# Side-chain replacements in a minibinder against a bacterial HD/PDEase domain-containing protein

The target is a bacterial HD/PDEase domain-containing protein.

Target sequence: MLTDRFENALSLAARLHRTQTRKGSGIPYISHLLAVSALVIEFGGDEDQAIAGLLHDAVEDQGGQDTADMIRATYGARVADIVLACSDSVQQDKEDWQWRKDRYIASLATKGEDALLVTSCDKLHNATAILTDLREHGPGVFDRFTAKRTGTLWYYRQLADRLTEIRPGALSDRLAETVAALEAAA

Starting binder sequence: SKMSAEEREEEIRELMEQLRAFLKLYRRLKKKEGSDDEQTEILMEMVEEQIVETMKKIAALRAQQ

All structures and outcomes described here come from computation, and none from experiment.

## Design 1: L25F+E45M

Relative to the starting binder, our first incumbent, L25F+E45M is computed to be strongly unfavorable. Binder Leu25 originally lies against target Asp66, Asp69 and Met70, while binder Glu45 forms a salt bridge with target Arg15. The altered binder cannot be placed reliably, so contacts cannot explain the result.

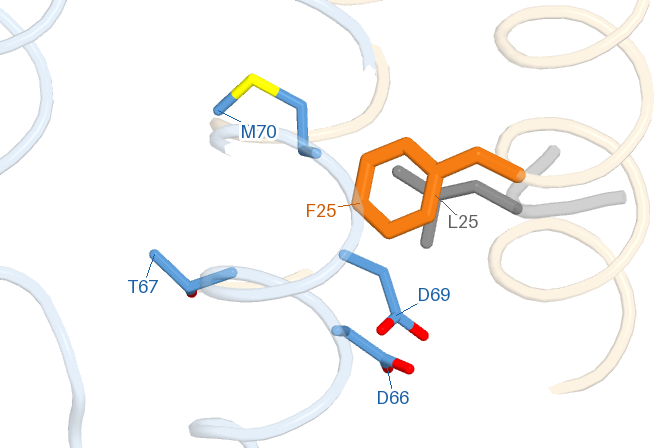
Binder L25F (old side chain gray, new orange) is shown with target Asp66, Asp69 and Met70 (blue). Here and below, any dashes link polar atoms that lie close in one sampled model; the description keeps to bonds found in a majority of the models.

## Design 2: E41K+M46F

E41K+M46F is computed to be favorable and becomes the incumbent. Binder Met46 touches target Leu12 and Arg15, whereas Phe46 reaches Asn8, Leu12, Met70 and Thr74. Binder position 41 makes no lasting contact either way, and binder Glu38 gains a salt bridge to target Arg18. The ring plausibly covers this partly nonpolar patch better, though neither replacement is tested alone.

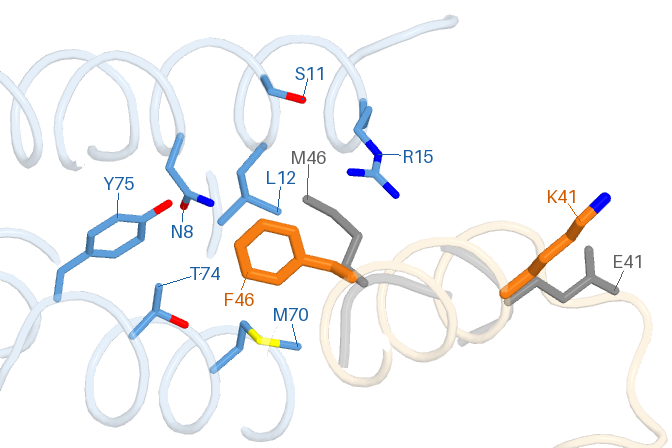
Binder E41K+M46F is shown with target Asn8, Leu12, Arg15, Met70 and Thr74.

## Design 3: L29H+E49W

The computed effect of L29H+E49W is very unfavorable. Binder His29 rests on target Asp66, as leucine does. Binder Trp49 meets target Asn8 but gives up glutamate's salt bridge to Arg15, and the bridges from binder Glu38 and Glu45 also vanish. Lost charge pairing may outweigh the new packing.

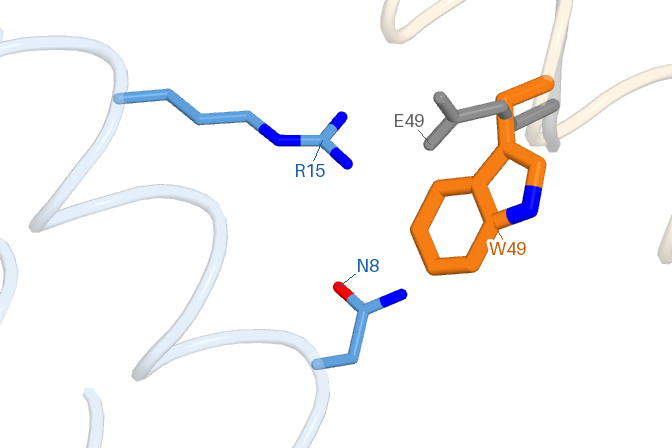
Binder E49W appears with target Asn8 and Arg15.

## Design 4: F22M+L25E

F22M+L25E is computed to be unfavorable, so the incumbent stays. Binder Phe22 covers target Ala73 and Thr74, but Met22 reaches only Ala73. Binder Glu25 leaves target Met70 and brings its negative charge near Asp69, probably causing repulsion. Some packing appears elsewhere, while binder Gln18 loses its hydrogen bond and Glu45 its salt bridge.

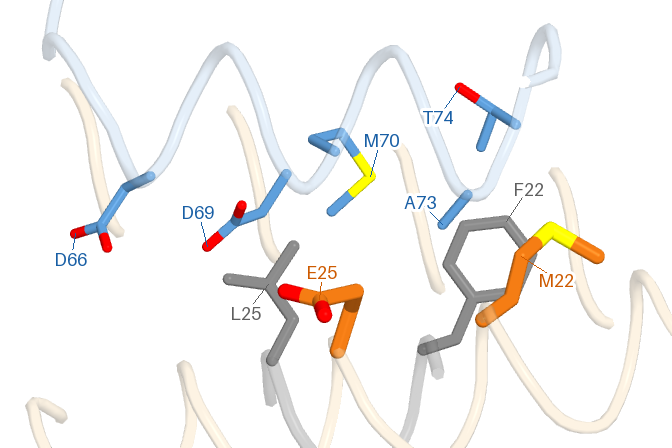
Binder F22M+L25E is drawn with target Asp69, Met70, Ala73 and Thr74.

## Design 5: Q39S+T40V

Computed to be favorable, Q39S+T40V joins E41K+M46F in the incumbent. Binder Gln39 hydrogen-bonds to the backbone of target Gln62, whereas Ser39 only grazes the Gln62–Gly63 loop. Binder position 40 has no stable contact before or after. Binder Glu38 loses its salt bridge, but Leu43 gains packing against target Leu16 and Thr67, suggesting that the binder's second helix seats better.

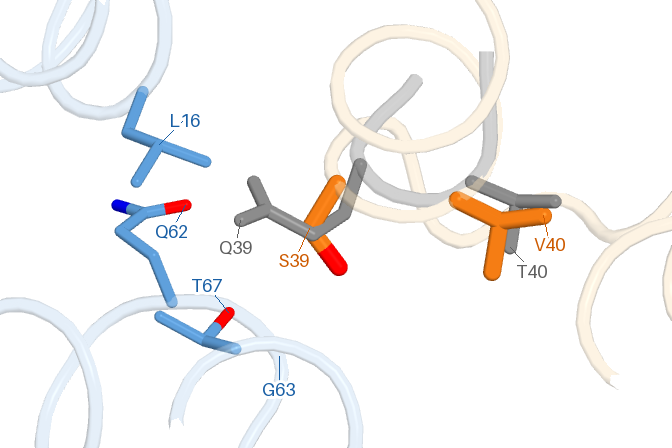
Binder Q39S+T40V is shown with target Leu16, Gln62, Gly63 and Thr67.

## Design 6: R28Y+S39Q

R28Y+S39Q is computed to be markedly unfavorable. Binder Arg28 forms salt bridges with target Asp66 and Asp69, while uncharged tyrosine merely brushes Asp66. The restored binder Gln39 scarcely reaches target Leu16, with which binder Leu43 loses contact. Either the lost charge or the longer side chain at 39 could be responsible.

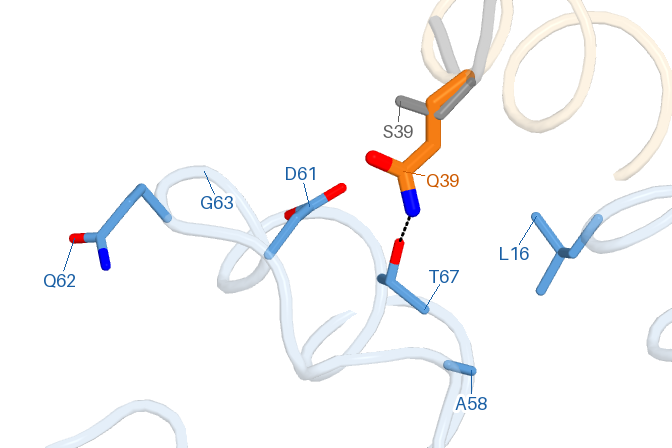
Binder S39Q appears with target Leu16, Gln62, Gly63 and Thr67.

## Design 7: F22N+L25E

For F22N+L25E, the computed outcome is strongly unfavorable. Binder Asn22 keeps only a faint contact with target Thr74, and binder Glu25 lies against target Asp69, Met70 and Ala73. Binder Leu29 and Leu43 each lose some packing, although Arg28 and Lys32 gain contacts. Polar side chains seem poorly suited to covering this stretch of target helix.

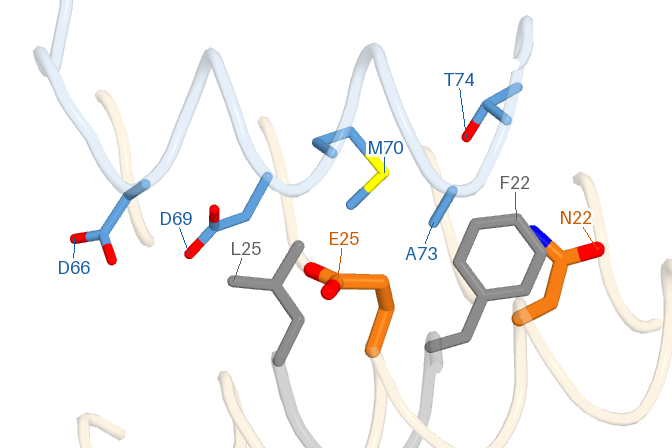
Binder F22N+L25E is drawn with target Asp69, Met70, Ala73 and Thr74.

## Design 8: R28K+E38K

R28K+E38K is computed to be roughly neutral and is not carried forward. Binder Lys28 loses both of arginine's salt bridges and only skims target Asp69. Binder position 38 has no consistent contact, while Gln18 gains a hydrogen bond to the backbone of target Thr74. Positive charge near the target's aspartates may matter more than the exact bridges.

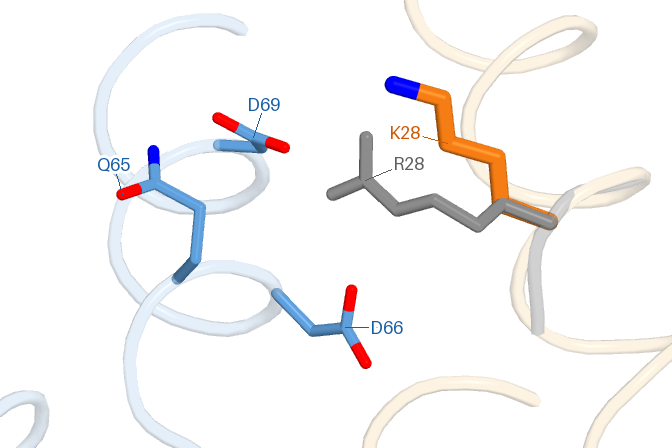
Binder R28K is shown with target Gln65, Asp66 and Asp69.

## Design 9: F22N+A60E

The pair F22N+A60E is computed to be highly unfavorable. Binder Asn22 hardly engages target Ala73 and Thr74, and binder Gln18 loses its hydrogen bond to the Ala73 backbone. Since binder position 60 makes no steady contact, the missing ring is the likelier cause, though it is not isolated.

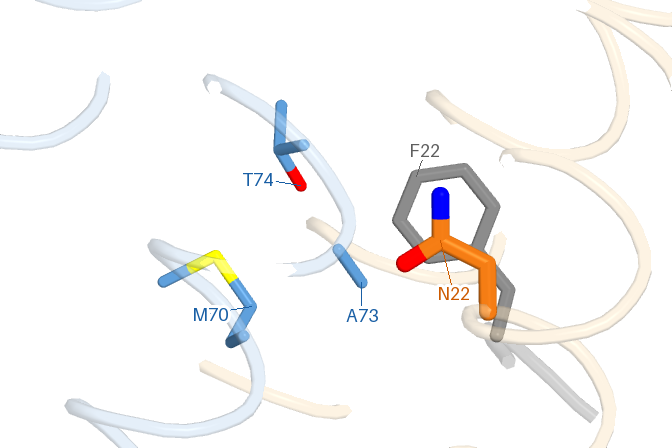
Binder F22N appears with target Met70, Ala73 and Thr74.

## Design 10: I42H+F46N

With I42H+F46N, the computed result is strongly unfavorable. Binder His42 retains isoleucine's packing on target Arg15 and Leu16 and adds a hydrogen bond to the Arg15 backbone. Binder Asn46 still meets target Leu12 and Met70 but loses Asn8 and Thr74. A small amide is probably a poor partner for those two hydrophobic side chains.

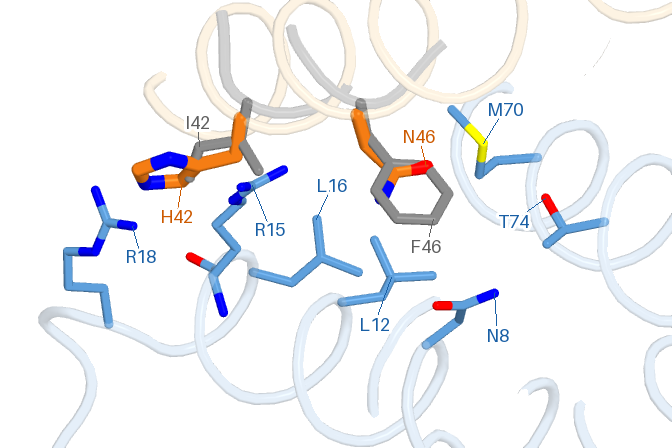
Binder I42H+F46N is drawn with target Asn8, Leu12, Arg15, Leu16, Met70 and Thr74.

## Design 11: F22N+I42T

F22N+I42T is computed to be very unfavorable. Binder Thr42 preserves the contacts with target Arg15 and Leu16. Binder Asn22 again falls short of packing on target Ala73 and Thr74, and binder Gln18 loses its hydrogen bond. F22N fares badly with three different partners, which points to the ring's importance.

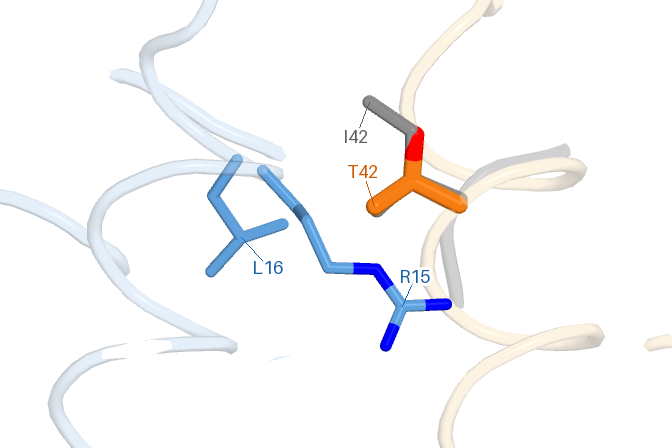
Binder I42T is shown with target Arg15 and Leu16.

## Design 12: Q18W+E49Q

The computed effect of Q18W+E49Q is sharply unfavorable. Binder Trp18 lacks glutamine's hydrogen bond to the backbone of target Ala73 and offers little contact in return. Binder Gln49 holds target Arg15 by a hydrogen bond instead of a salt bridge. Both losses may contribute.

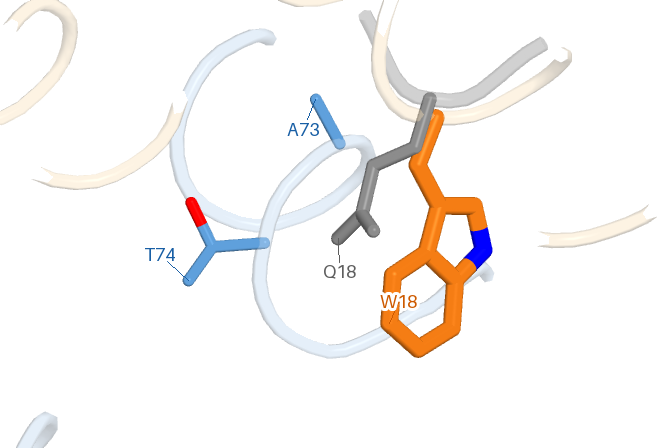
Binder Q18W appears with target Ala73 and Thr74.

## Design 13: E45D+Q50M

E45D+Q50M is computed to be about neutral, leaving the incumbent in place. The shorter binder Asp45 no longer bridges to target Arg15, and binder position 50 stays at the fringe of target Asn8 and Thr74. The bridge seems dispensable, perhaps because binder Glu49 still pairs with that arginine.

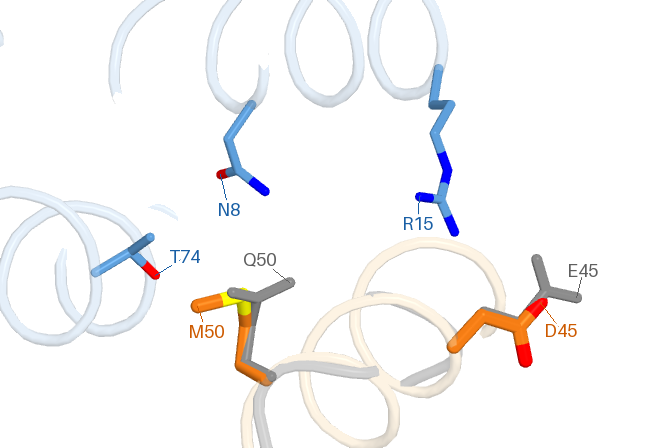
Binder E45D+Q50M is drawn with target Asn8, Arg15 and Thr74.

## Design 14: L43I+V47H

Together, L43I+V47H is computed to be strongly unfavorable. Binder Ile43 keeps target Asp66 and Met70 but loses Leu16 and Thr67. Binder His47 touches target Met70, as valine does, while binder Leu25 loses that contact. Altered branching at 43, or added bulk and polarity at 47, may disturb the hydrophobic center.

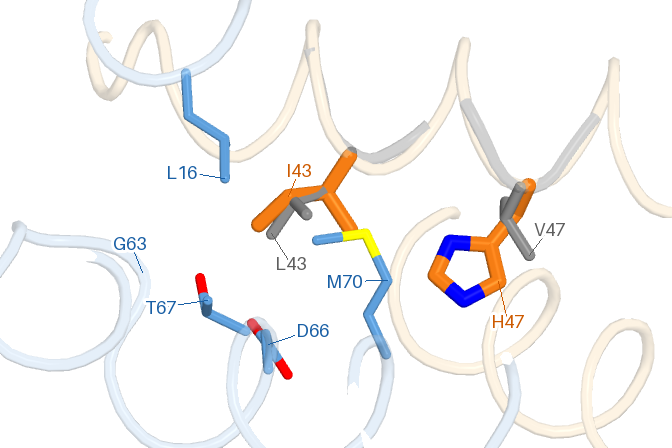
Binder L43I+V47H is shown with target Leu16, Asp66, Thr67 and Met70.

## Design 15: F22H+V47K

F22H+V47K is computed to be highly unfavorable. In the incumbent, Phe22 covers target Ala73 and Thr74, and binder Val47 meets target Met70. No dependable arrangement emerges for the new complex, so a penalty for burying polar or charged groups remains a conjecture.

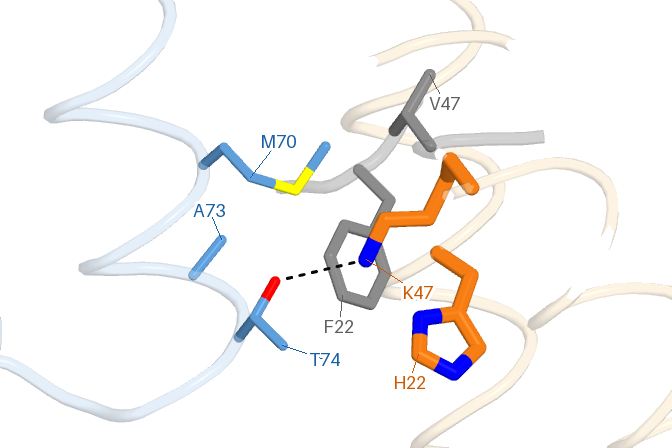
Binder F22H+V47K appears with target Met70, Ala73 and Thr74.

## What this target wants from a binder

Design 5, carrying Q39S+T40V+E41K+M46F, is the best overall and is computed to be far more favorable than the start.

Final binder sequence: SKMSAEEREEEIRELMEQLRAFLKLYRRLKKKEGSDDESVKILMEFVEEQIVETMKKIAALRAQQ

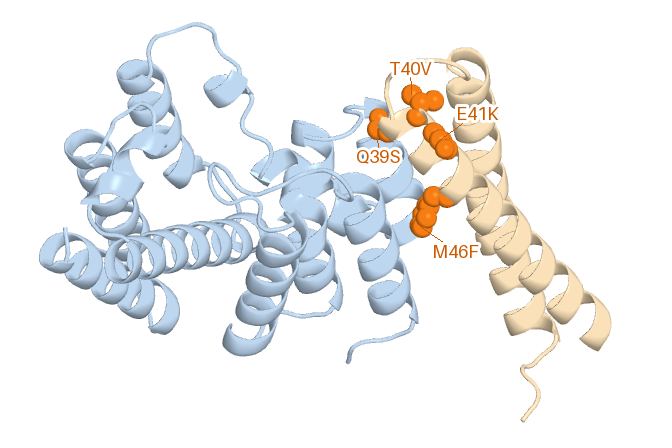
The final complex shows the target in pale blue and the binder in pale orange, with replaced side chains as orange spheres.

The predictions favor a hydrophobic center spanning both binder helices. Phenylalanine at 22 covers target Ala73 and Thr74, and another at 46 reaches target Leu12 and Met70. Aliphatic binder Leu25, Leu43 and Val47 surround that methionine, while binder Ile42 rests on target Arg15 and Leu16.

Around this center, they favor positive charge at binder 28 and 32 near the target's aspartates, and acidic side chains at binder 49 and, less strictly, 45 facing target Arg15. Binder Gln18 supplies a hydrogen bond to the target backbone, and a small Ser39, together with Val40, is preferred by the target's loop.

The predictions argue against polar replacements in the center, an acid beside target Asp69, and removal of the charge at binder 28 or 49. Because every design changes two residues, each preference at a single position remains an inference.